Editing a minibinder against a Rothia XRE regulator

The target is an XRE family transcriptional regulator from Rothia, possibly a single domain of it.

Target sequence: MSYKEQIARNVRAEMARQGLTQRELATVLNVSRQSVNSRLTCKVEFKVNELKLIADHLGIDVENLYKTSGAQVVAA

Starting binder sequence: SLAEELRRLRAAHARLRRERDPDRFANGLDRLQDGIQRLKRQARDAGDREIFERADRLEKRLEALIMRFFAKISQ

Modelled complex:
Amino acid sequence: MSYKEQIARNVRAEMARQGLTQRELATVLNVSRQSVNSRLTCKVEFKVNELKLIADHLGIDVENLYKTSGAQVVAA
Amino acid sequence: SLAEELRRLRAAHARLRRERDPDRFANGLDRLQDGIQRLKRQARDAGDREIFERADRLEKRLEALIMRFFAKISQ
Repeated sequence: MSYKEQIARNVRAEMARQGLTQRELATVLNVSRQSVNSRLTCKVEFKVNELKLIADHLGIDVENLYKTSGAQVVAA
Repeated sequence: SLAEELRRLRAAHARLRRERDPDRFANGLDRLQDGIQRLKRQARDAGDREIFERADRLEKRLEALIMRFFAKISQ
């Protein structure tokens, strides 16, 4: 699995876990919903600064967005 | 040329490793990511397999650098 695919998978998993919609994510990143979809479907890579914004919004460590799926959920 | 562009990106990668400010470092990572993607597209379109593969290897090094950066700022 490529870096881009791993990132997108983790972002989708975290969105599902916290109930974050693509529309809300578009607001967080200040981009269109289409741009969010392109990133989530691996057509375009998430930028480093975008991943920082996502992690800050969700209250998680940015490490959780690049780690392999199946790691224990971070409670804090 | 594609070879010159690859050399510029490799030099920029080396310089970025010495950047101490986290915000400038993150911006540099984003710029390098964009530049490498652009070079890969150009190499693919030109049928230049050697440059494409070298750019891809540089991309893997950049990804490792990104992961180390994320580990650092997650403390």

All structures and binding outcomes here are model predictions, and experiments might show something different.

1. What do Glu63Arg and Ile66Leu do to the starting binder, our first template? Binder Glu63 rests against target Tyr3, near the like charge of target Glu45, while binder Ile66 touches target Val48. Result: The candidate ranks worse. It cannot be placed reliably on the target, so there are no new contacts to read. Arginine might seem a natural partner for Glu45, but any benefit does not show in this pairing.

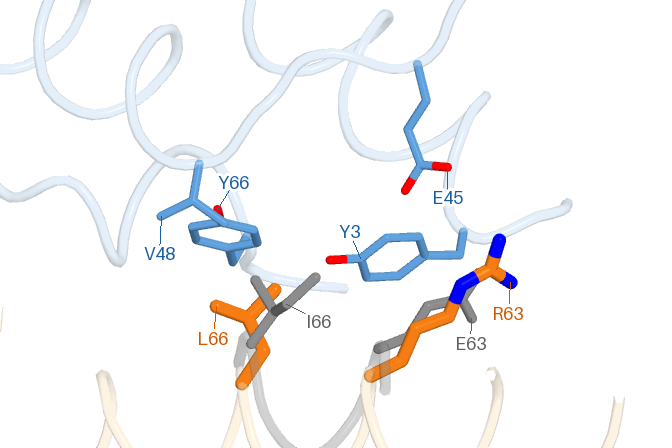
Ile66Leu and Glu63Arg near target Tyr3, Glu45, Val48 and Tyr66, with old side chains gray, new ones orange and target residues blue. The close-ups each come from a single predicted structure, whose polar contacts are dashed; the discussion ignores those that don't recur across predictions.

2. How do Gln37Glu and Phe70Leu fare? Binder Gln37 only grazes target Glu45, whereas binder Phe70 lies against target Val48, Leu51, Val62 and Tyr66. Result: This candidate ranks better and becomes the template. Leu70 keeps just the Val62 and Tyr66 contacts, and Glu37 brushes target Lys43. Leucine may fit this hydrophobic patch more comfortably than a rigid ring, though either edit could be responsible.

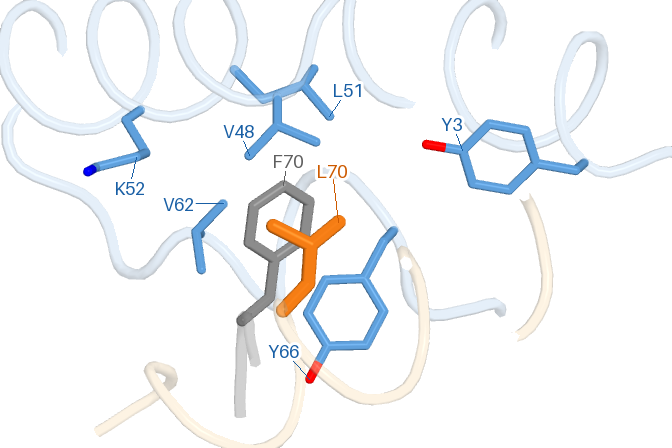
Phe70Leu among target Tyr3, Val48, Leu51, Lys52, Val62 and Tyr66.

3. What happens with Leu29Met and Glu63Ser? Binder Leu29 touches target Val48, and binder Glu63 leans on target Tyr3. Result: The pair ranks far worse, with no dependable binding position. Serine may be too short to cover Tyr3, or flexible methionine may hold Val48 less snugly.

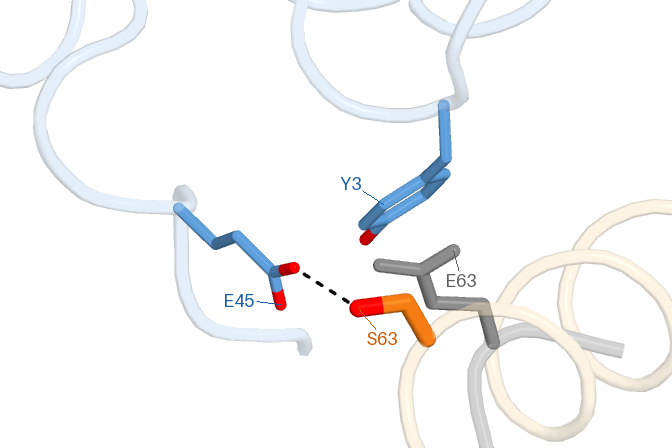
Glu63Ser beside target Tyr3 and Glu45.

4. Where do Ala12Val and Glu59His lead? Ala12, in the binder's first helix, has no lasting contact with the target. Glu59, in its third, sits near the negative charge of target Glu45. Result: The candidate ranks better, and both edits enter the template. His59 lies against Glu45 and hydrogen bonds to it, while Val12 stays out of contact. Turning a repulsion into a hydrogen bond probably explains the gain, which comes despite a lost backbone hydrogen bond from binder Ala71 to target Tyr66.

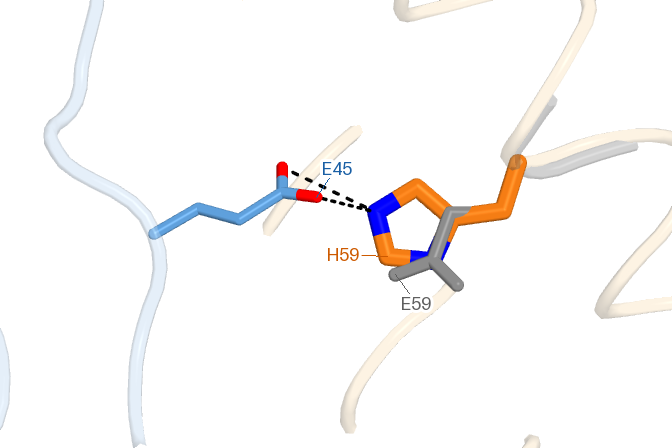
Glu59His next to target Glu45.

5. What about Ile51Met and Lys72Arg? Both sit in the binder's third helix, and neither original residue consistently touches the target. Result: This one ranks worse. The new side chains also stay off the target, but contacts change elsewhere. Binder Gln33 moves its hydrogen bond to the backbone of target Glu45, and binder Ile66 gains contact with target Tyr66. Binder His59 and Ile73 stop nestling against target Glu45 and Lys52, respectively. The effect is presumably indirect, perhaps through the binder's own packing.

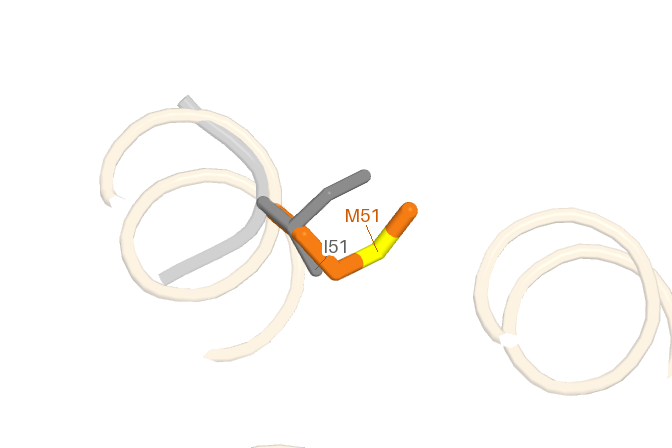
Ile51Met, with no target residue near enough to draw.

6. How does the template respond to Asp23Glu, Gln33Asn, Glu37Asn and Ile66Val? Binder Asp23 forms a salt bridge with target Lys52, and binder Gln33 hydrogen bonds to target Glu45 and the Phe46 backbone. Binder Glu37 sits near Glu45, and binder Ile66 touches target Tyr3 and Val48. Result: The candidate ranks far worse, and its placement is uncertain. Three edits keep the chemistry but alter side-chain length, which may upset contacts that need a precise reach.

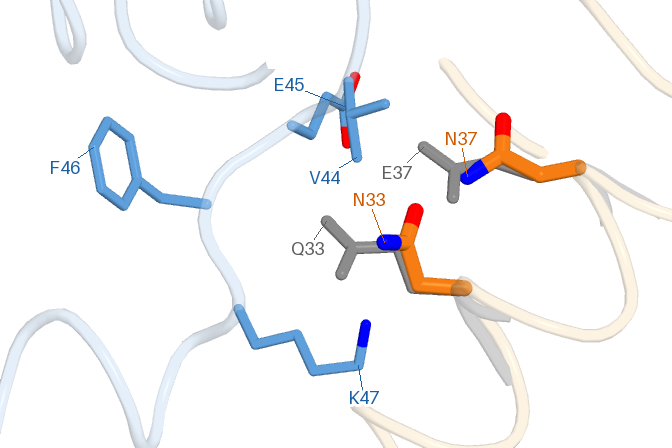
Gln33Asn and Glu37Asn alongside target Val44, Glu45, Phe46 and Lys47.

7. What comes of Asp30Glu and Ile66Lys? Binder Asp30 tucks against target Lys47 and Val48, hydrogen bonding to Asn49 and to the backbone of Val48 and Asn49. Binder Ile66 meets target Tyr3 and Val48. Result: Together they rank far worse. Glu30 still reaches Lys47 and Asn49 but loses Val48, including the backbone bond. Lys66 keeps the old contacts and adds a salt bridge to target Glu45 and a hydrogen bond to the target's Phe46 backbone, while binder Gln33 and His59 rearrange around Glu45. Those additions may not repay a poorer fit at position 30, or the cost of putting a charge beside Val48.

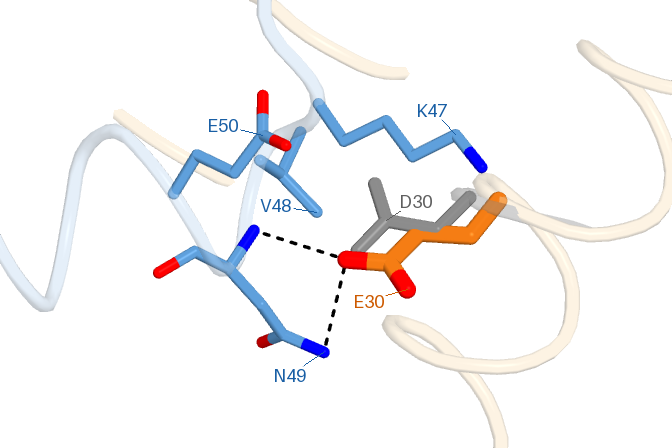
Asp30Glu by target Lys47, Val48, Asn49 and Glu50.

8. What is the effect of Leu2Arg, Phe25Met, Met67Leu and Lys72Arg? Of the original binder residues, only Met67 has a steady partner, target Tyr3. Result: The candidate ranks better, so all four edits carry forward. Leu67 touches both Tyr3 and Tyr66 of the target, and the other three remain out of contact. A branched hydrophobic side chain against two aromatic rings is a plausible reason, although Met67Leu is not tested alone.

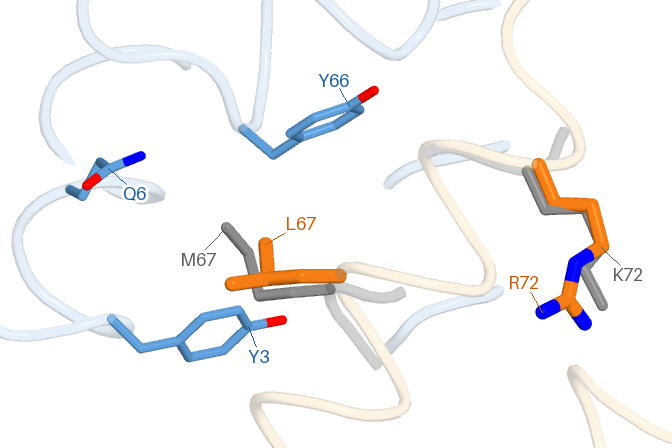
Met67Leu and Lys72Arg, shown with target Tyr3, Gln6 and Tyr66.

9. How do Asp30Ser and Asp34Thr work out? Binder Asp30 engages target Lys47, Val48 and Asn49, and binder Asp34 makes a salt bridge with Lys47. Result: This pair ranks far worse. Ser30 merely skims Lys47, and Thr34 has no stable partner. Losing both negative charges and the backbone hydrogen bonds probably removes a main anchor.

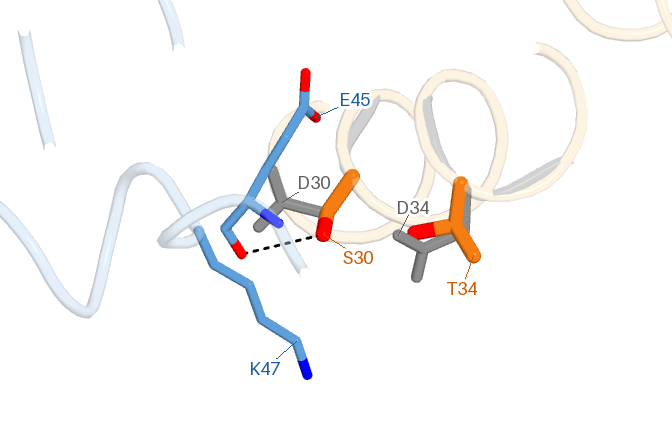
Asp30Ser and Asp34Thr near target Glu45 and Lys47.

10. What follows from Asp34Asn, His59Thr, Leu67Tyr and Ala71Asn? Binder Asp34 pairs with target Lys47, and binder His59 bonds to target Glu45. Binder Leu67 touches target Tyr3 and Tyr66, and binder Ala71 grazes that same Tyr66. Result: The candidate ranks far worse. Asn34 reduces the salt bridge to a hydrogen bond, Thr59 hardly reaches Glu45, and Tyr67 loses Tyr3. Asn71 gains hydrogen bonds and close contact with Tyr66, apparently too little to offset the rest.

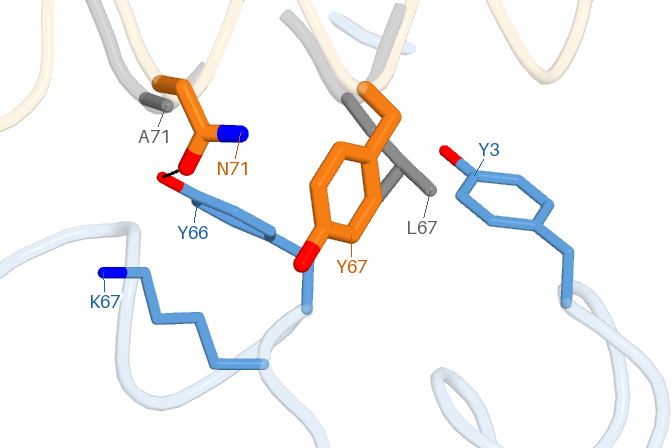
Leu67Tyr and Ala71Asn with target Tyr3, Tyr66 and Lys67.

11. How do Asp30Leu and Glu63Met compare with the template? Binder Asp30 bonds to the target backbone at Val48 and Asn49, and binder Glu63 rests on target Tyr3. Result: They rank far worse, and no trustworthy complex emerges. A leucine side chain cannot accept hydrogen bonds, so it would probably leave those backbone groups without a partner. Methionine's share is unknown.

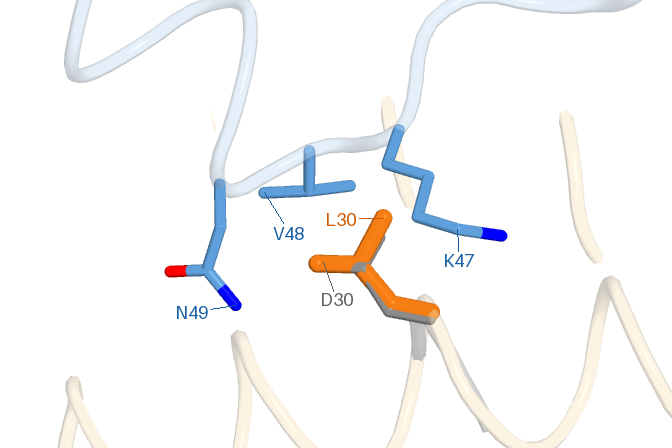
Asp30Leu facing target Lys47, Val48 and Asn49.

12. What do Leu29His and Asp34Val bring? Binder Leu29 sits against target Val48, and binder Asp34 pairs with target Lys47. Result: The candidate ranks far worse, without a clear binding position. Both edits plausibly mismatch their neighbors, putting a polar ring by a hydrophobic valine and an uncharged side chain by a lysine.

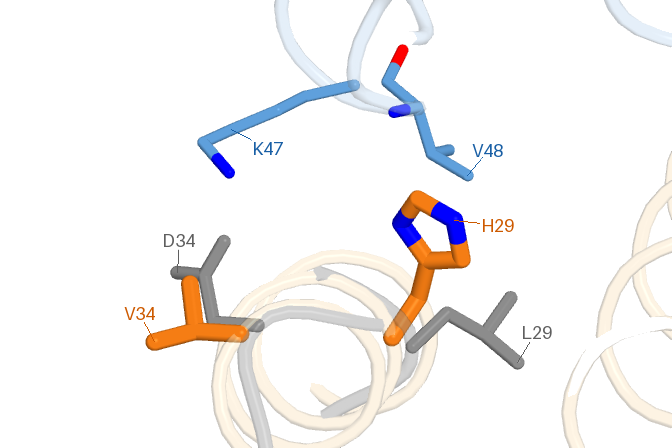
Leu29His and Asp34Val beside target Lys47 and Val48.

13. What changes with Asp30Asn and Glu37Thr? Binder Asp30 holds target Lys47, Val48 and Asn49, while binder Glu37 lies near the like charge of target Glu45. Result: This candidate ranks far worse and cannot be positioned with confidence. Asparagine has nearly the shape of aspartate, suggesting that the charge and two accepting oxygens matter. Threonine, which favors helices less than glutamate, could also contribute.

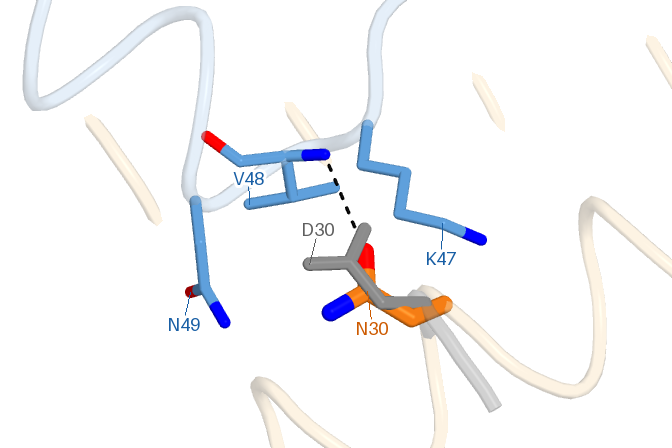
Asp30Asn next to target Lys47, Val48 and Asn49.

14. How do Ala26Ile, Gln33Phe, Asp34Pro and Glu63Tyr fare? Binder Ala26 lightly touches target Val48, Asn49 and Lys52. Binder Gln33, Asp34 and Glu63 contact target Glu45, Lys47 and Tyr3, respectively. Result: The set ranks far worse, and the model finds no convincing arrangement. Proline may disrupt the second helix, the three larger side chains may crowd the interface, and two polar links are no longer possible.

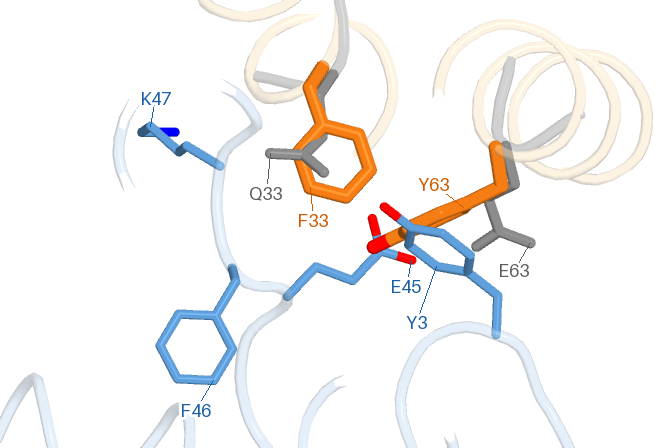
Glu63Tyr and Gln33Phe around target Tyr3, Glu45, Phe46 and Lys47.

15. What happens with Asp34Arg and Ala71Phe? Binder Asp34 makes its salt bridge to target Lys47, and binder Ala71 just brushes target Tyr66. Result: The candidate ranks far worse. The binder shifts, with Arg34 lying against target Glu45 and Phe71 finding no steady partner. Binder Asp23, Asn27 and Leu29 lose target Lys52, Asn49 and Val48, respectively, while new contacts form at target Tyr3 and Tyr66. Repulsion between arginine and Lys47 may drive the move.

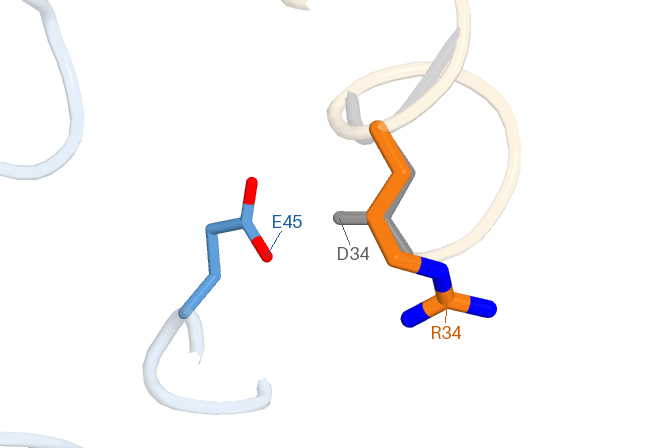
Asp34Arg near target Glu45.

16. What do Arg18Asn, Arg24Glu, Glu37Ala and Arg41Glu do? The three binder arginines have no persistent target contact, and binder Glu37 sits near target Glu45. Result: The candidate ranks about the same, so the template stays. None of the new residues holds a contact. These positions seem tolerant, and removing the like charge at 37 brings no evident gain in this combination.

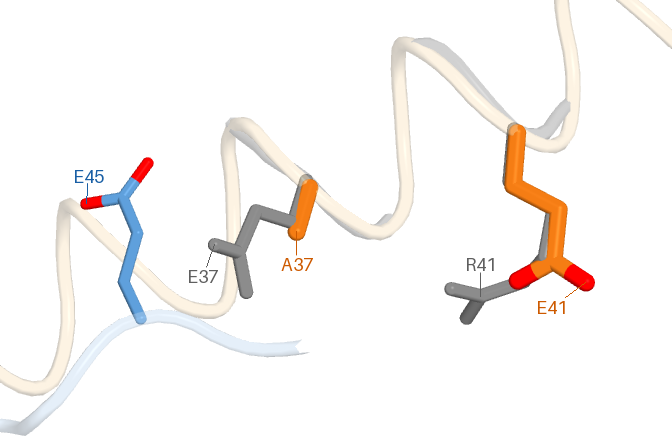
Glu37Ala and Arg41Glu with target Glu45.

The best design overall is candidate 8, which ranks far better than the start and has a confidently predicted interface. It carries Leu2Arg, Ala12Val, Phe25Met, Gln37Glu, Glu59His, Met67Leu, Phe70Leu and Lys72Arg.

Final binder sequence: SRAEELRRLRAVHARLRRERDPDRMANGLDRLQDGIERLKRQARDAGDREIFERADRLHKRLEALILRFLARISQ

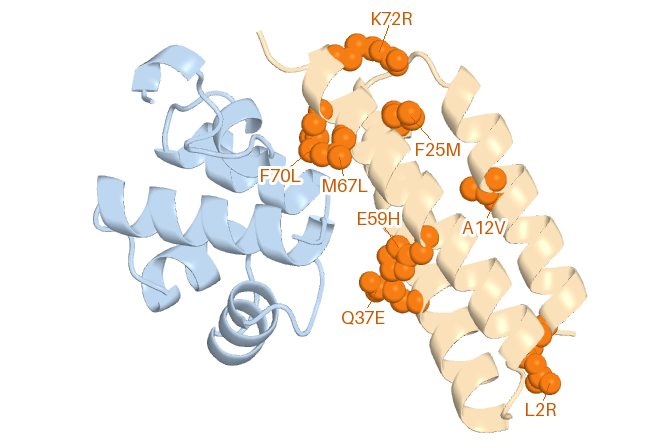
The whole final complex, with the target pale blue, the binder pale orange and side chains that differ from the start as orange spheres.

So what does this target want? Every candidate combines edits, so preferences at single positions are inferences. On the binder's second helix, the predictions favor Asp30 against the target backbone at Val48 and Asn49, and Asp34 opposite target Lys47. Every candidate that replaces either ranks far worse. Binder Asp23 and Asn27 add polar links to target Lys52 and Asn49, while hydrogen-bond donors, binder Gln33 and His59, suit target Glu45.

The predictions also favor hydrophobic cover: binder Leu29, Ile66 and Phe69 around target Val48, binder Leu67 against target Tyr3 and Tyr66, and binder Leu70 against target Val62 and Tyr66. Binder Glu63 seems worth keeping on Tyr3 despite the nearby like charge, since every candidate that replaces it ranks worse or far worse.

What the predictions discourage is resizing or neutralizing the key aspartates, placing a positive charge opposite target Lys47, and giving up established contacts to gain new ones elsewhere.